Editing a minibinder against acetylpolyamine aminohydrolase

The target is acetylpolyamine aminohydrolase: MKIVFHESFLETYTGDPAASPGRLDHALALVREVYPLVEPQPCAEEDVLLVHSRYHLESVRRDESVFPMALLAAGATIKASELAWSGEAAFALCRPPGHHASPDSCWGFCYFNNVAIAVQKMLRQGKVENALIIDFDLHYGDGTANTFAGNPAVVYRHVTGRDSASFVNDLETFLDGVRKADLLAVSAGFDRHVNDWGGLLSTKDYESMGEILAQFARERCQGRLFAALEGGYNAFSLGESLAAFCGGIAGQLG

The starting minibinder is: QDEFERRLFDFFSRLYGTNPELEQRFLEIQQAAVREGATPEIRRAFDELVERFERLKREGKLKPK

Modelled complex:
């Protein structure tokens, strides 16, 4: 398993909570002791245009502090997808997040839809014929759903549940109904942790979801799994949960 | 999109880093909304939190971000 990371992701590019100082420090400290780090390049603007309108691209360009960071986050997620396609699970430890970025608009601290760009690029290159996107962030990834609306090649699932057990069971039950996918992408938000906004999941639950997703990828996706960071605003529980999630994946896929 | 969810996001962007007591109260309201939905009681609690924040802001009692 590899972590896709760039030191620029530690920079404060806005006053938004996703860009807050120190948000990624604990996660980085934990995972860099265990996994190789791979440095991404910014994506090309043509990669952004696979998902977003030129109007939206130009709107984000006007924010000079955000634009290079948004290109780099999408680039990190593309790199994670390329590693996954070659048979190596990868986590893009990046920001800004992406799943609230639709083709023509964005909100919720998002600018470009990192996961959607990576998946769409794989489809357009002919590397995969279909993909499954699992989103366990607290918030419904409306940008991702909007991007792939009416496209049968991509299945988007937002995991839900009223308690820890029903949440994990929702994931398991959904995956049991999926016979195969060429690629598994994960919008990995950690804001459902008991110490974050969602107040629901333990650190152990994130480990369990990593194990479940990695086992599915091994059995049904040729081991092709990548994730990118979405939400999570308590820096300590974000780090613990992200490391546990990666640990669950690595235990099943290496 | 849930209009209450967007209100919570917009407000959190303003609140974060400004006052630990208000941030803890926001967390309690947010977690209750996830558990119970946007009930009238939860919406009222949020409106009261916003009002308290705006008062402290006018009084100059918030930490700068």
């Amino acid at each position: 398993m590899k972590i896709v990371f760039h030191e620029s992701f530690l920079e404060t590019y806005t006053g938004d909570p996703a860009a807050s100082p120190g948000r990624l420090d604990h996660a980085l400290a934990l995972v860099r002791e265990v996994y190789p780090l791979v440095e991404p390049q910014p994506c090309a603007e043509e990669d952004v245009l696979l998902v977003h309108s030129r109007y939206h691209l130009e709107s984000v360009r006007r924010d000079e502090s955000v634009f290079p960071m948004a290109l780099l986050a999408a680039g990190a997620t593309i790199k994670a997808s390329e590693l996954a396609w070659s048979g190596e699970a990868a986590f893009a430890l990046c920001r800004p997040p992406g799943h609230h970025a639709s083709p023509d608009s964005c909100w919720g601290f998002c600018y470009f839809n990192n996961v959607a760009i990576a998946v769409q690029k794989m489809l357009r290159q002919g590397k995969v014929e279909n993909a499954l996107i699992i989103d366990f962030d607290l918030h419904y990834g409306d940008g991702t759903a909007n991007t792939f609306a009416g496209n049968p090649a991509v299945v988007y699932r937002h995991v839900t549940g009223r308690d820890s057990a029903s949440f994990v069971n929702d994931l398991e039950t959904f995956l049991d109904g999926v016979r195969k996918a060429d690629l598994l992408a994960v919008s990995a938000g950690f804001d459902r942790h008991v110490n974050d906004w969602g107040g629901l999941l333990s650190t152990k639950d994130y480990e369990s979801m990593g194990e479940i997703l990695a086992q599915f990828a091994r059995e049904r996706c040729q081991g092709r799994l990548f994730a990118a960071l979405e939400g999570g605003y308590n820096a300590f529980s974000l780090g613990e949960s992200l490391a546990a999630f990666c640990g669950g994946i690595a235990g099943q896929l290496g | 999109q849930d209009e209450f969810e967007r209100r919570l996001f917009d407000f959190f962007s303003r609140l974060y880093g400004t006052n630990p007591e208000l941030e803890q109260r926001f967390l309690e309201i947010q977690q209750a909304a996830v558990r119970e939905g946007a009930t009238p009681e939860i919406r009222r609690a949020f409106d009261e939190l916003v009002e308290r924040f705006e008062r402290l802001k006018r009084e100059g009692k918030l930490k700068p971000k």

Every structure and outcome here is a computed prediction, not a measurement of binding.

Problem: What does F9H/Y16V do to the starting binder, our first baseline?

Solution: It scores far below the baseline. Binder F9, on helix 1, nestles among target W107, G108, F109, H139 and W197, while binder Y16, in a loop, rests against target P17 and S20. The variant has no reliable placement. Replacing these large rings probably costs packing, though either edit could be responsible.

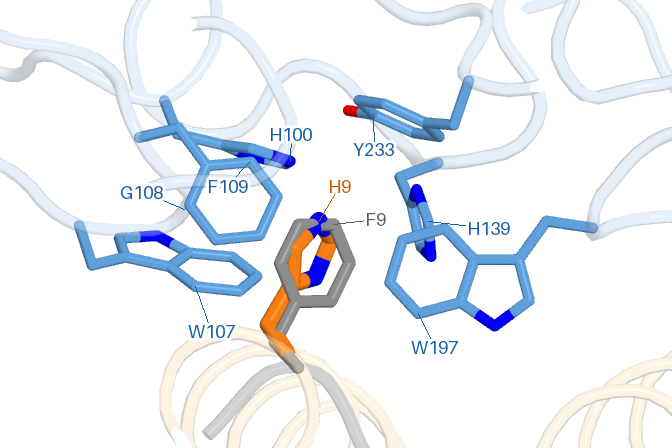
F9H near target W107, F109, H139 and W197, with the old side chain gray, the new one orange and target residues blue. Throughout, dashed lines are the polar contacts of just the one model drawn; some don't hold up in repeat predictions, and the text doesn't count them.

Problem: How does Q1A/F9W fare?

Solution: The predicted loss is large. Alanine shortens the binder's first residue, which lay against target D142, and tryptophan enlarges the ring at position 9. No convincing complex emerges. The space around binder F9 may be too tight for tryptophan, but that edit is not tested alone.

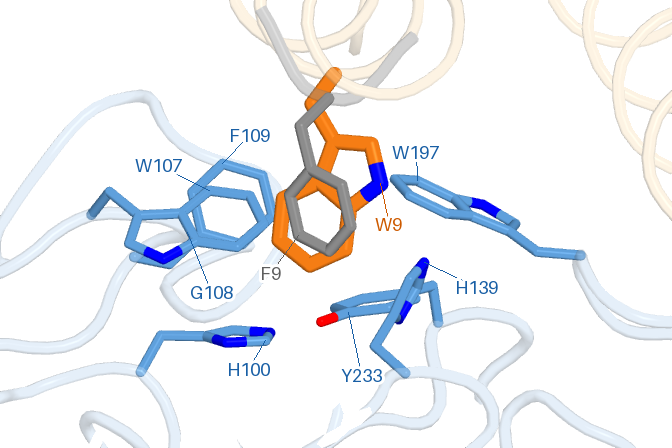
F9W among target H100, W107, F109, H139 and W197.

Problem: What happens with S13Y alone?

Solution: It underperforms badly in silico. Binder S13, on helix 1, hydrogen bonds to target D16, and with tyrosine the binder finds no dependable position. Tyrosine keeps a hydroxyl but holds it much farther out, on a ring that may not fit here.

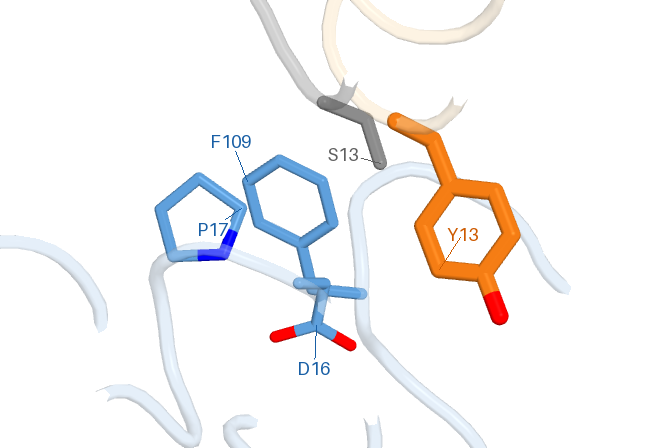
S13Y beside target D16, P17 and F109.

Problem: What does K65L do at the binder's tail?

Solution: It scores below the baseline. Binder K65 hydrogen bonds to the backbone of target G15, whereas leucine makes no lasting contact. The bond from binder S13 to target D16 also disappears. A polar tail residue may help secure this edge of the interface.

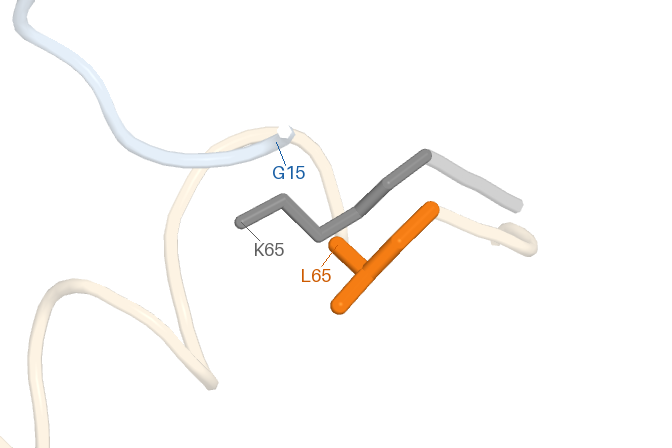
K65L near target G15.

Problem: How does Q1M/S13T compare?

Solution: It falls far below the baseline. The original residues meet target D142 and D16, respectively, but the variant's placement is too uncertain to assign contacts. Threonine's extra methyl group may crowd position 13, or position 1 may need glutamine's polar amide.

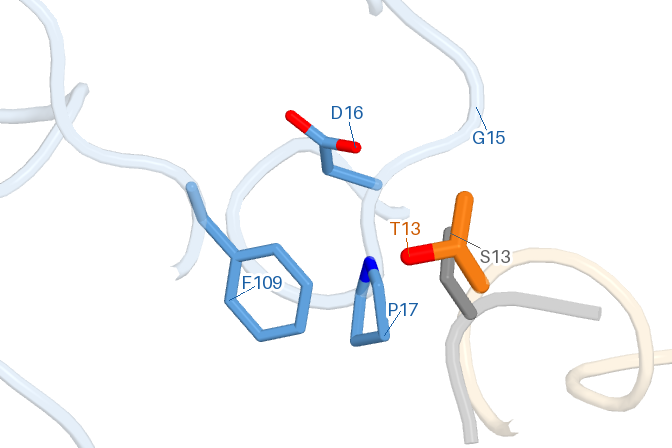
S13T with target G15, D16, P17 and F109.

Problem: What comes of Y16H alone?

Solution: It brings a predicted gain. Histidine lies against target P17 and S20, just as tyrosine did. Elsewhere, binder Q31 picks up contact with target W197, while binder S13 loses its bond to target D16. The smaller ring may let the binder settle differently. Y16H joins the baseline.

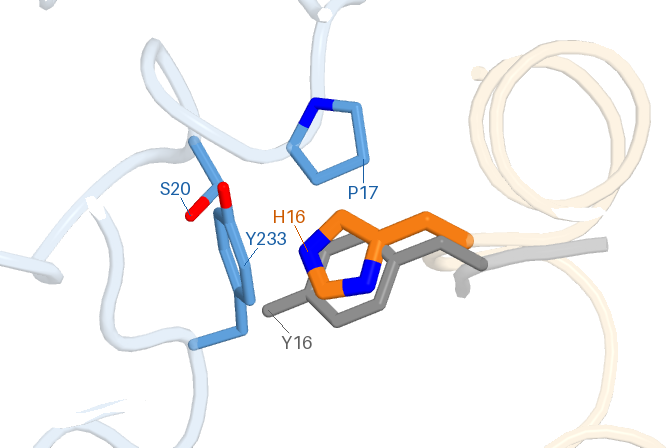
Y16H beside target P17, S20 and Y233.

Problem: Where does F12Y/H16Y land?

Solution: It scores about level with the baseline, which stays as it is. At binder position 12, tyrosine keeps phenylalanine's contacts with target P17 and W197 but loses the one with target Y233. The restored binder Y16 adds a hydrogen bond to target S20, so the changes may offset each other.

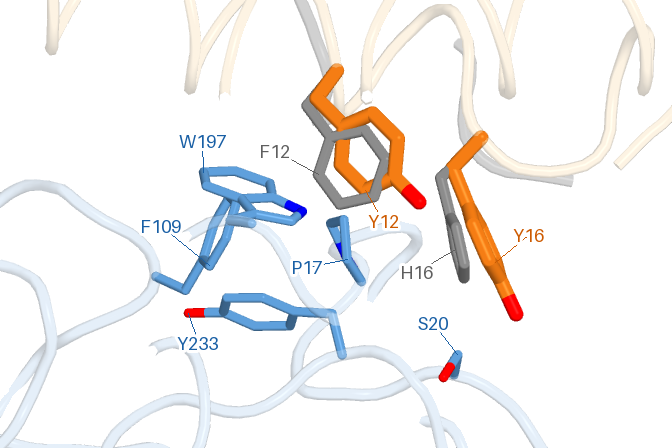
F12Y and H16Y with target P17, S20, W197 and Y233.

Problem: What is the effect of R6W/Q30M?

Solution: A large predicted loss follows. Binder R6 lies against target W107 and forms a salt bridge with target D142, while binder Q30, on helix 2, touches target W197. The variant cannot be placed reliably. Losing the charge pair is a plausible cause, although Q30M may contribute.

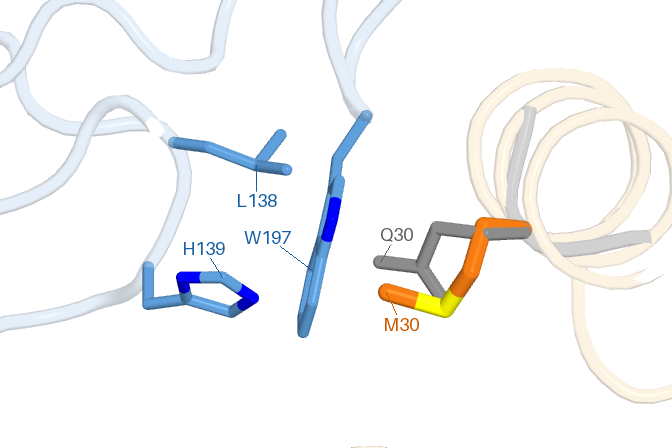
Q30M, overlaid on the earlier design's pose, near target L138, H139 and W197.

Problem: How does the binder respond to L27I?

Solution: The variant underperforms in silico. Binder L27, on helix 2, touches target D196 and W197, but isoleucine reaches only W197. Binder Q31 also stops packing against that tryptophan. Branching closer to the backbone may alter how the helix sits in this design.

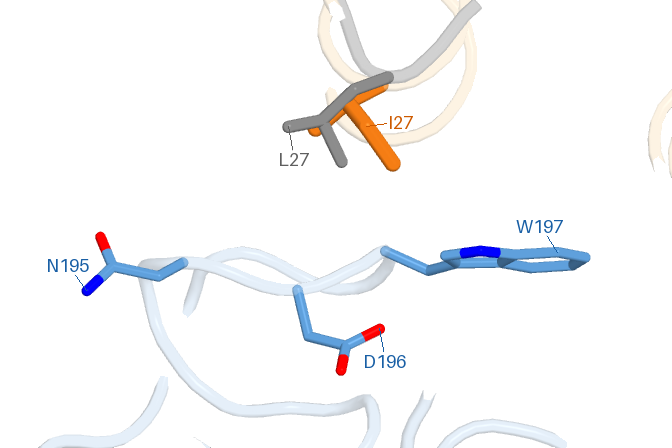
L27I beside target N195, D196 and W197.

Problem: What about H16N/L27V?

Solution: This pair scores below the baseline. Binder N16 hydrogen bonds to target S20 and the G15 backbone, and binder S13 regains its bond to target D16. However, binder V27 only grazes target D196 and W197, and binder F12 loses target Y233. The added hydrogen bonds apparently fail to make up for thinner packing.

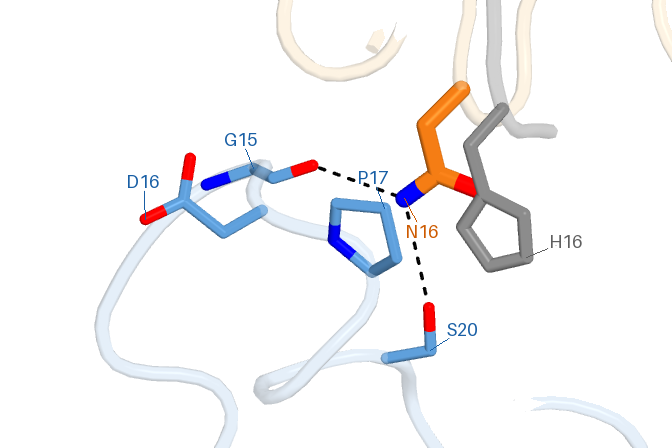
H16N with target G15, D16, P17 and S20.

Problem: How does F12I/R52E perform?

Solution: It outperforms the baseline in silico. Binder I12 keeps target P17 and W197 and trades Y233 for F109. Binder H16 gains a hydrogen bond to target S20, while binder L27 loses target D196. Position 52, on helix 3, has no stable target contact before or after. Isoleucine may fit this hydrophobic patch better, but neither edit is isolated. Both carry forward.

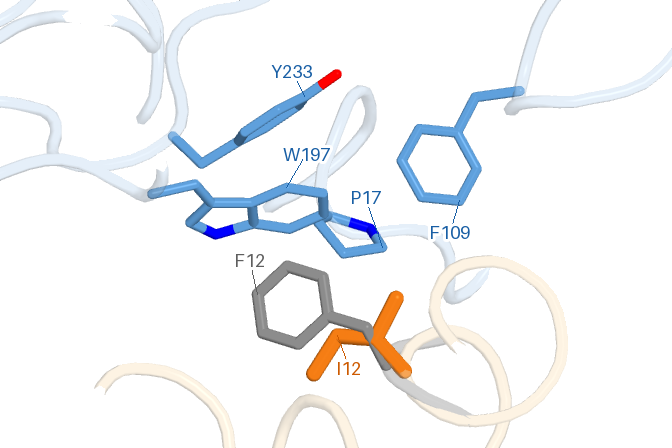
F12I among target P17, F109, W197 and Y233.

Problem: What follows from I12Y/S13F?

Solution: The variant scores far below the baseline. Binder Y12 gives up target F109. Binder F13 presses against target G15, D16 and F109, which serine only brushed, and binder K65 stops packing against target G15. The added bulk may displace useful contacts as it makes new ones.

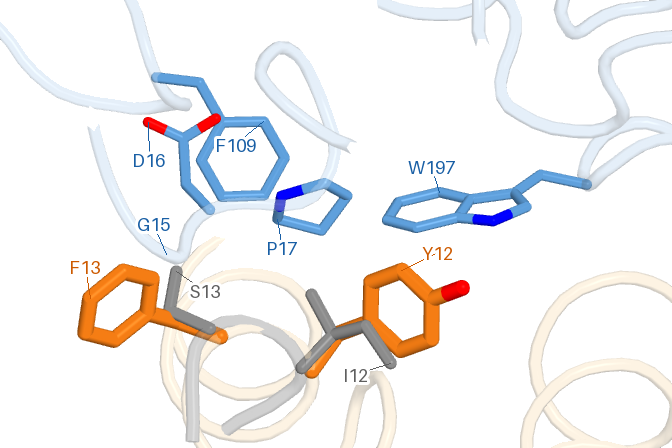
I12Y and S13F near target G15, D16, P17, F109 and W197.

Problem: What does F26Y/L27R do on helix 2?

Solution: It produces a predicted loss. Binder Y26 preserves contact with target W197, but binder R27 merely skims target N195 and W197. Binder Q31 loses its bond to the target V194 backbone and its packing with W197, and binder V34 loses target G198. Arginine's long, charged side chain may suit this surface poorly, though Y26 could share the blame.

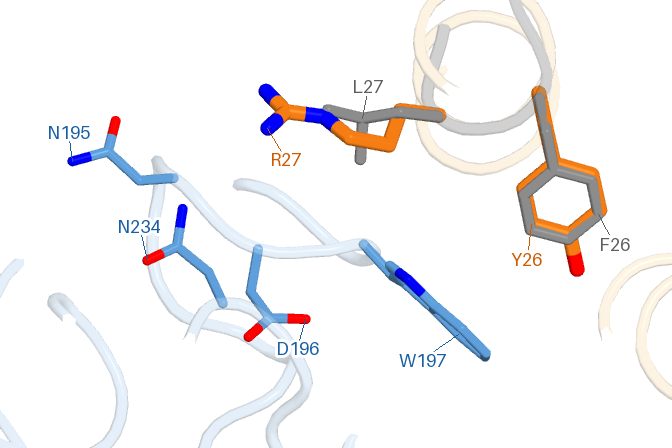
F26Y and L27R with target N195, D196, W197 and N234.

Problem: How does L27M/Q30I turn out?

Solution: It underperforms by a wide margin in silico. Both original residues lean on target W197, and the variant has no trustworthy placement. Both replacements are hydrophobic, so greasiness alone seems insufficient here. Shape, or glutamine's polar tip, may also matter.

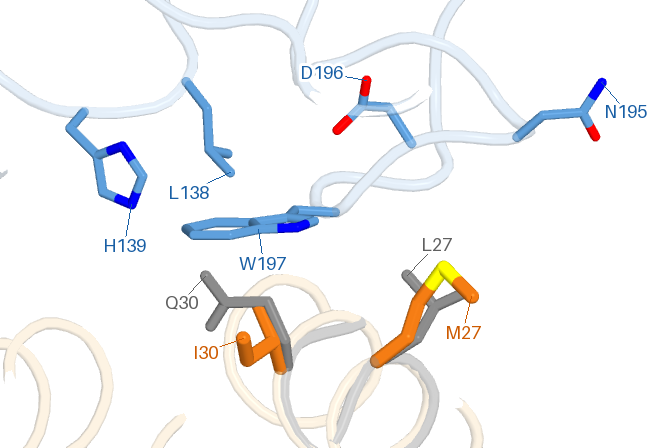
L27M and Q30I, overlaid on the earlier design's pose, near target L138, H139, D196 and W197.

Problem: What if I12F/H16Y restores the starting residues at those positions?

Solution: The result is a large predicted loss. Binder F12 lacks the contact with target F109, and binder Y16 lacks the hydrogen bond to target S20. Binder V34 and K65 also lose packing with target G198 and G15, respectively. This variant differs from the start only by R52E, suggesting that the baseline's advantage depends on I12, H16 or both.

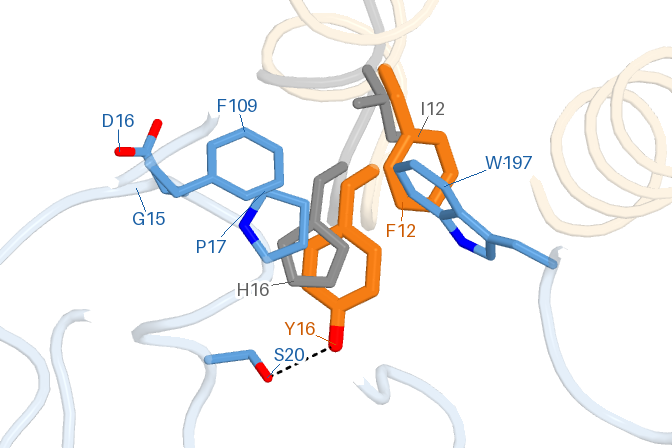
I12F and H16Y beside target P17, S20, F109 and W197.

Problem: Where does I12Y/S13V stand?

Solution: It scores far below the baseline. Binder V13 touches target F109, but binder Y12 loses that contact, and binder K65 no longer rests on target G15. The resemblance to I12Y/S13F points toward the shared tyrosine. Yet Y12 was tolerated earlier alongside S13 and Y16, so replacing the serine is also suspect.

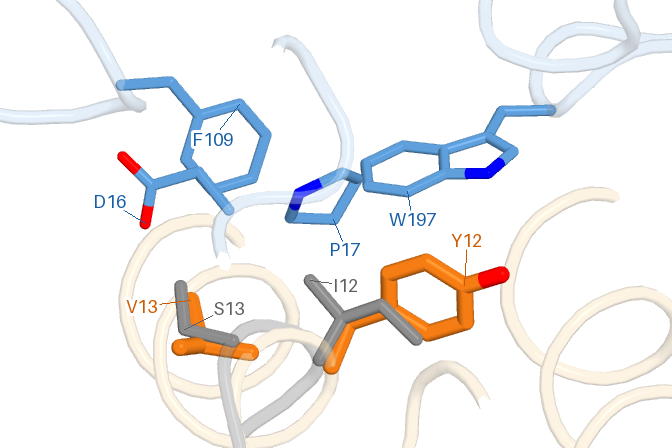
I12Y and S13V with target D16, P17, F109 and W197.

Problem: What results from F9Q/Q30D?

Solution: The predicted loss is large. Glutamine removes the binder ring that sat among target W107, F109, H139 and W197, while aspartate puts a shorter, charged side chain where binder Q30 met target W197. No reliable arrangement is found, and either edit could plausibly undermine this aromatic packing.

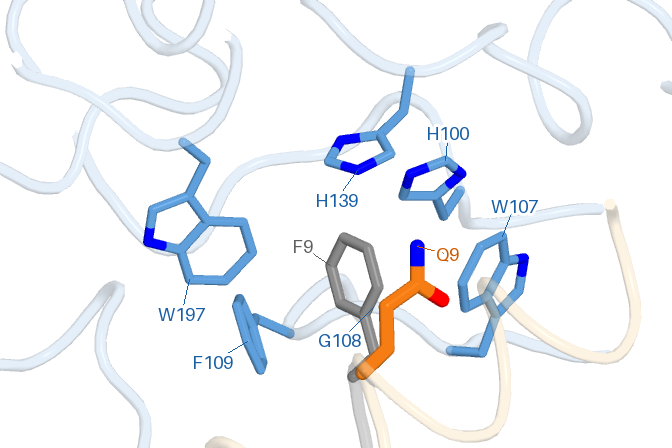
F9Q, overlaid on the earlier design's pose, among target W107, F109, H139 and W197.

Problem: How does L8Q/L27I fare?

Solution: It scores above the baseline, and both edits are kept. Binder position 8 has no persistent target contact with either residue, and binder I27 touches target W197 as leucine did. Binder Q31 gains a backbone-to-backbone hydrogen bond with target W197. L27I alone underperformed earlier, so L8Q or the intervening F12I/R52E may change its effect. The contacts do not settle which.

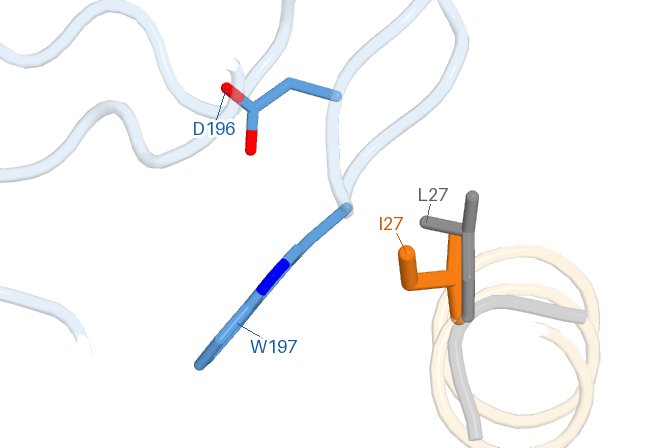
L27I next to target D196 and W197.

The best design carries L8Q/F12I/Y16H/L27I/R52E and scores far above the start, with a confidently predicted interface: QDEFERRQFDFISRLHGTNPELEQRFIEIQQAAVREGATPEIRRAFDELVEEFERLKREGKLKPK

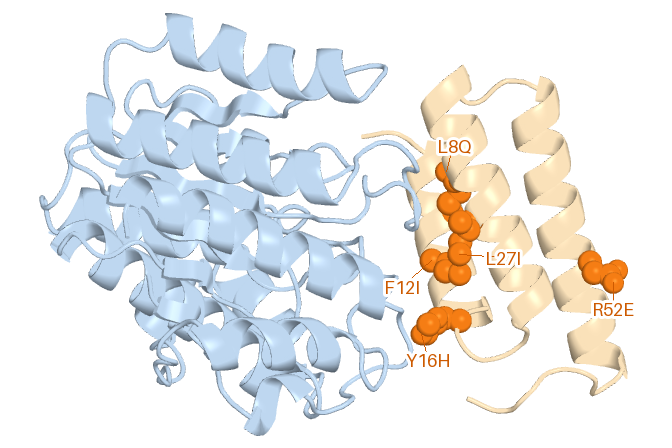
The final complex, with the target pale blue, the binder pale orange and side chains that differ from the start as orange spheres.

For this target, the predictions favor a binder that closely covers the aromatic patch around target W197. On binder helix 1, that means phenylalanine at position 9, reaching target W107, G108, F109, H139 and W197, and isoleucine at 12, spanning target P17, F109 and W197. On helix 2, binder F26, I27, Q30 and Q31 gather around the same tryptophan. Binder Q31 also hydrogen bonds to the target backbone, and binder V34 covers target L138. Position 27 favors leucine or isoleucine, depending on the rest of the sequence.

Around that patch, the predictions favor polar partners: binder Q1 and R6 for target D142, a compact histidine at binder position 16 for target P17 and S20, and binder K65 for the backbone of target G15. They disfavor leucine at the tail, and every variant that replaces binder F9 or Q30 or enlarges binder S13 shows a large predicted loss. Variants with valine, methionine or arginine at 27 also underperform. Most of these warnings come from paired edits, so they are less certain than those against S13Y and K65L, each tested alone.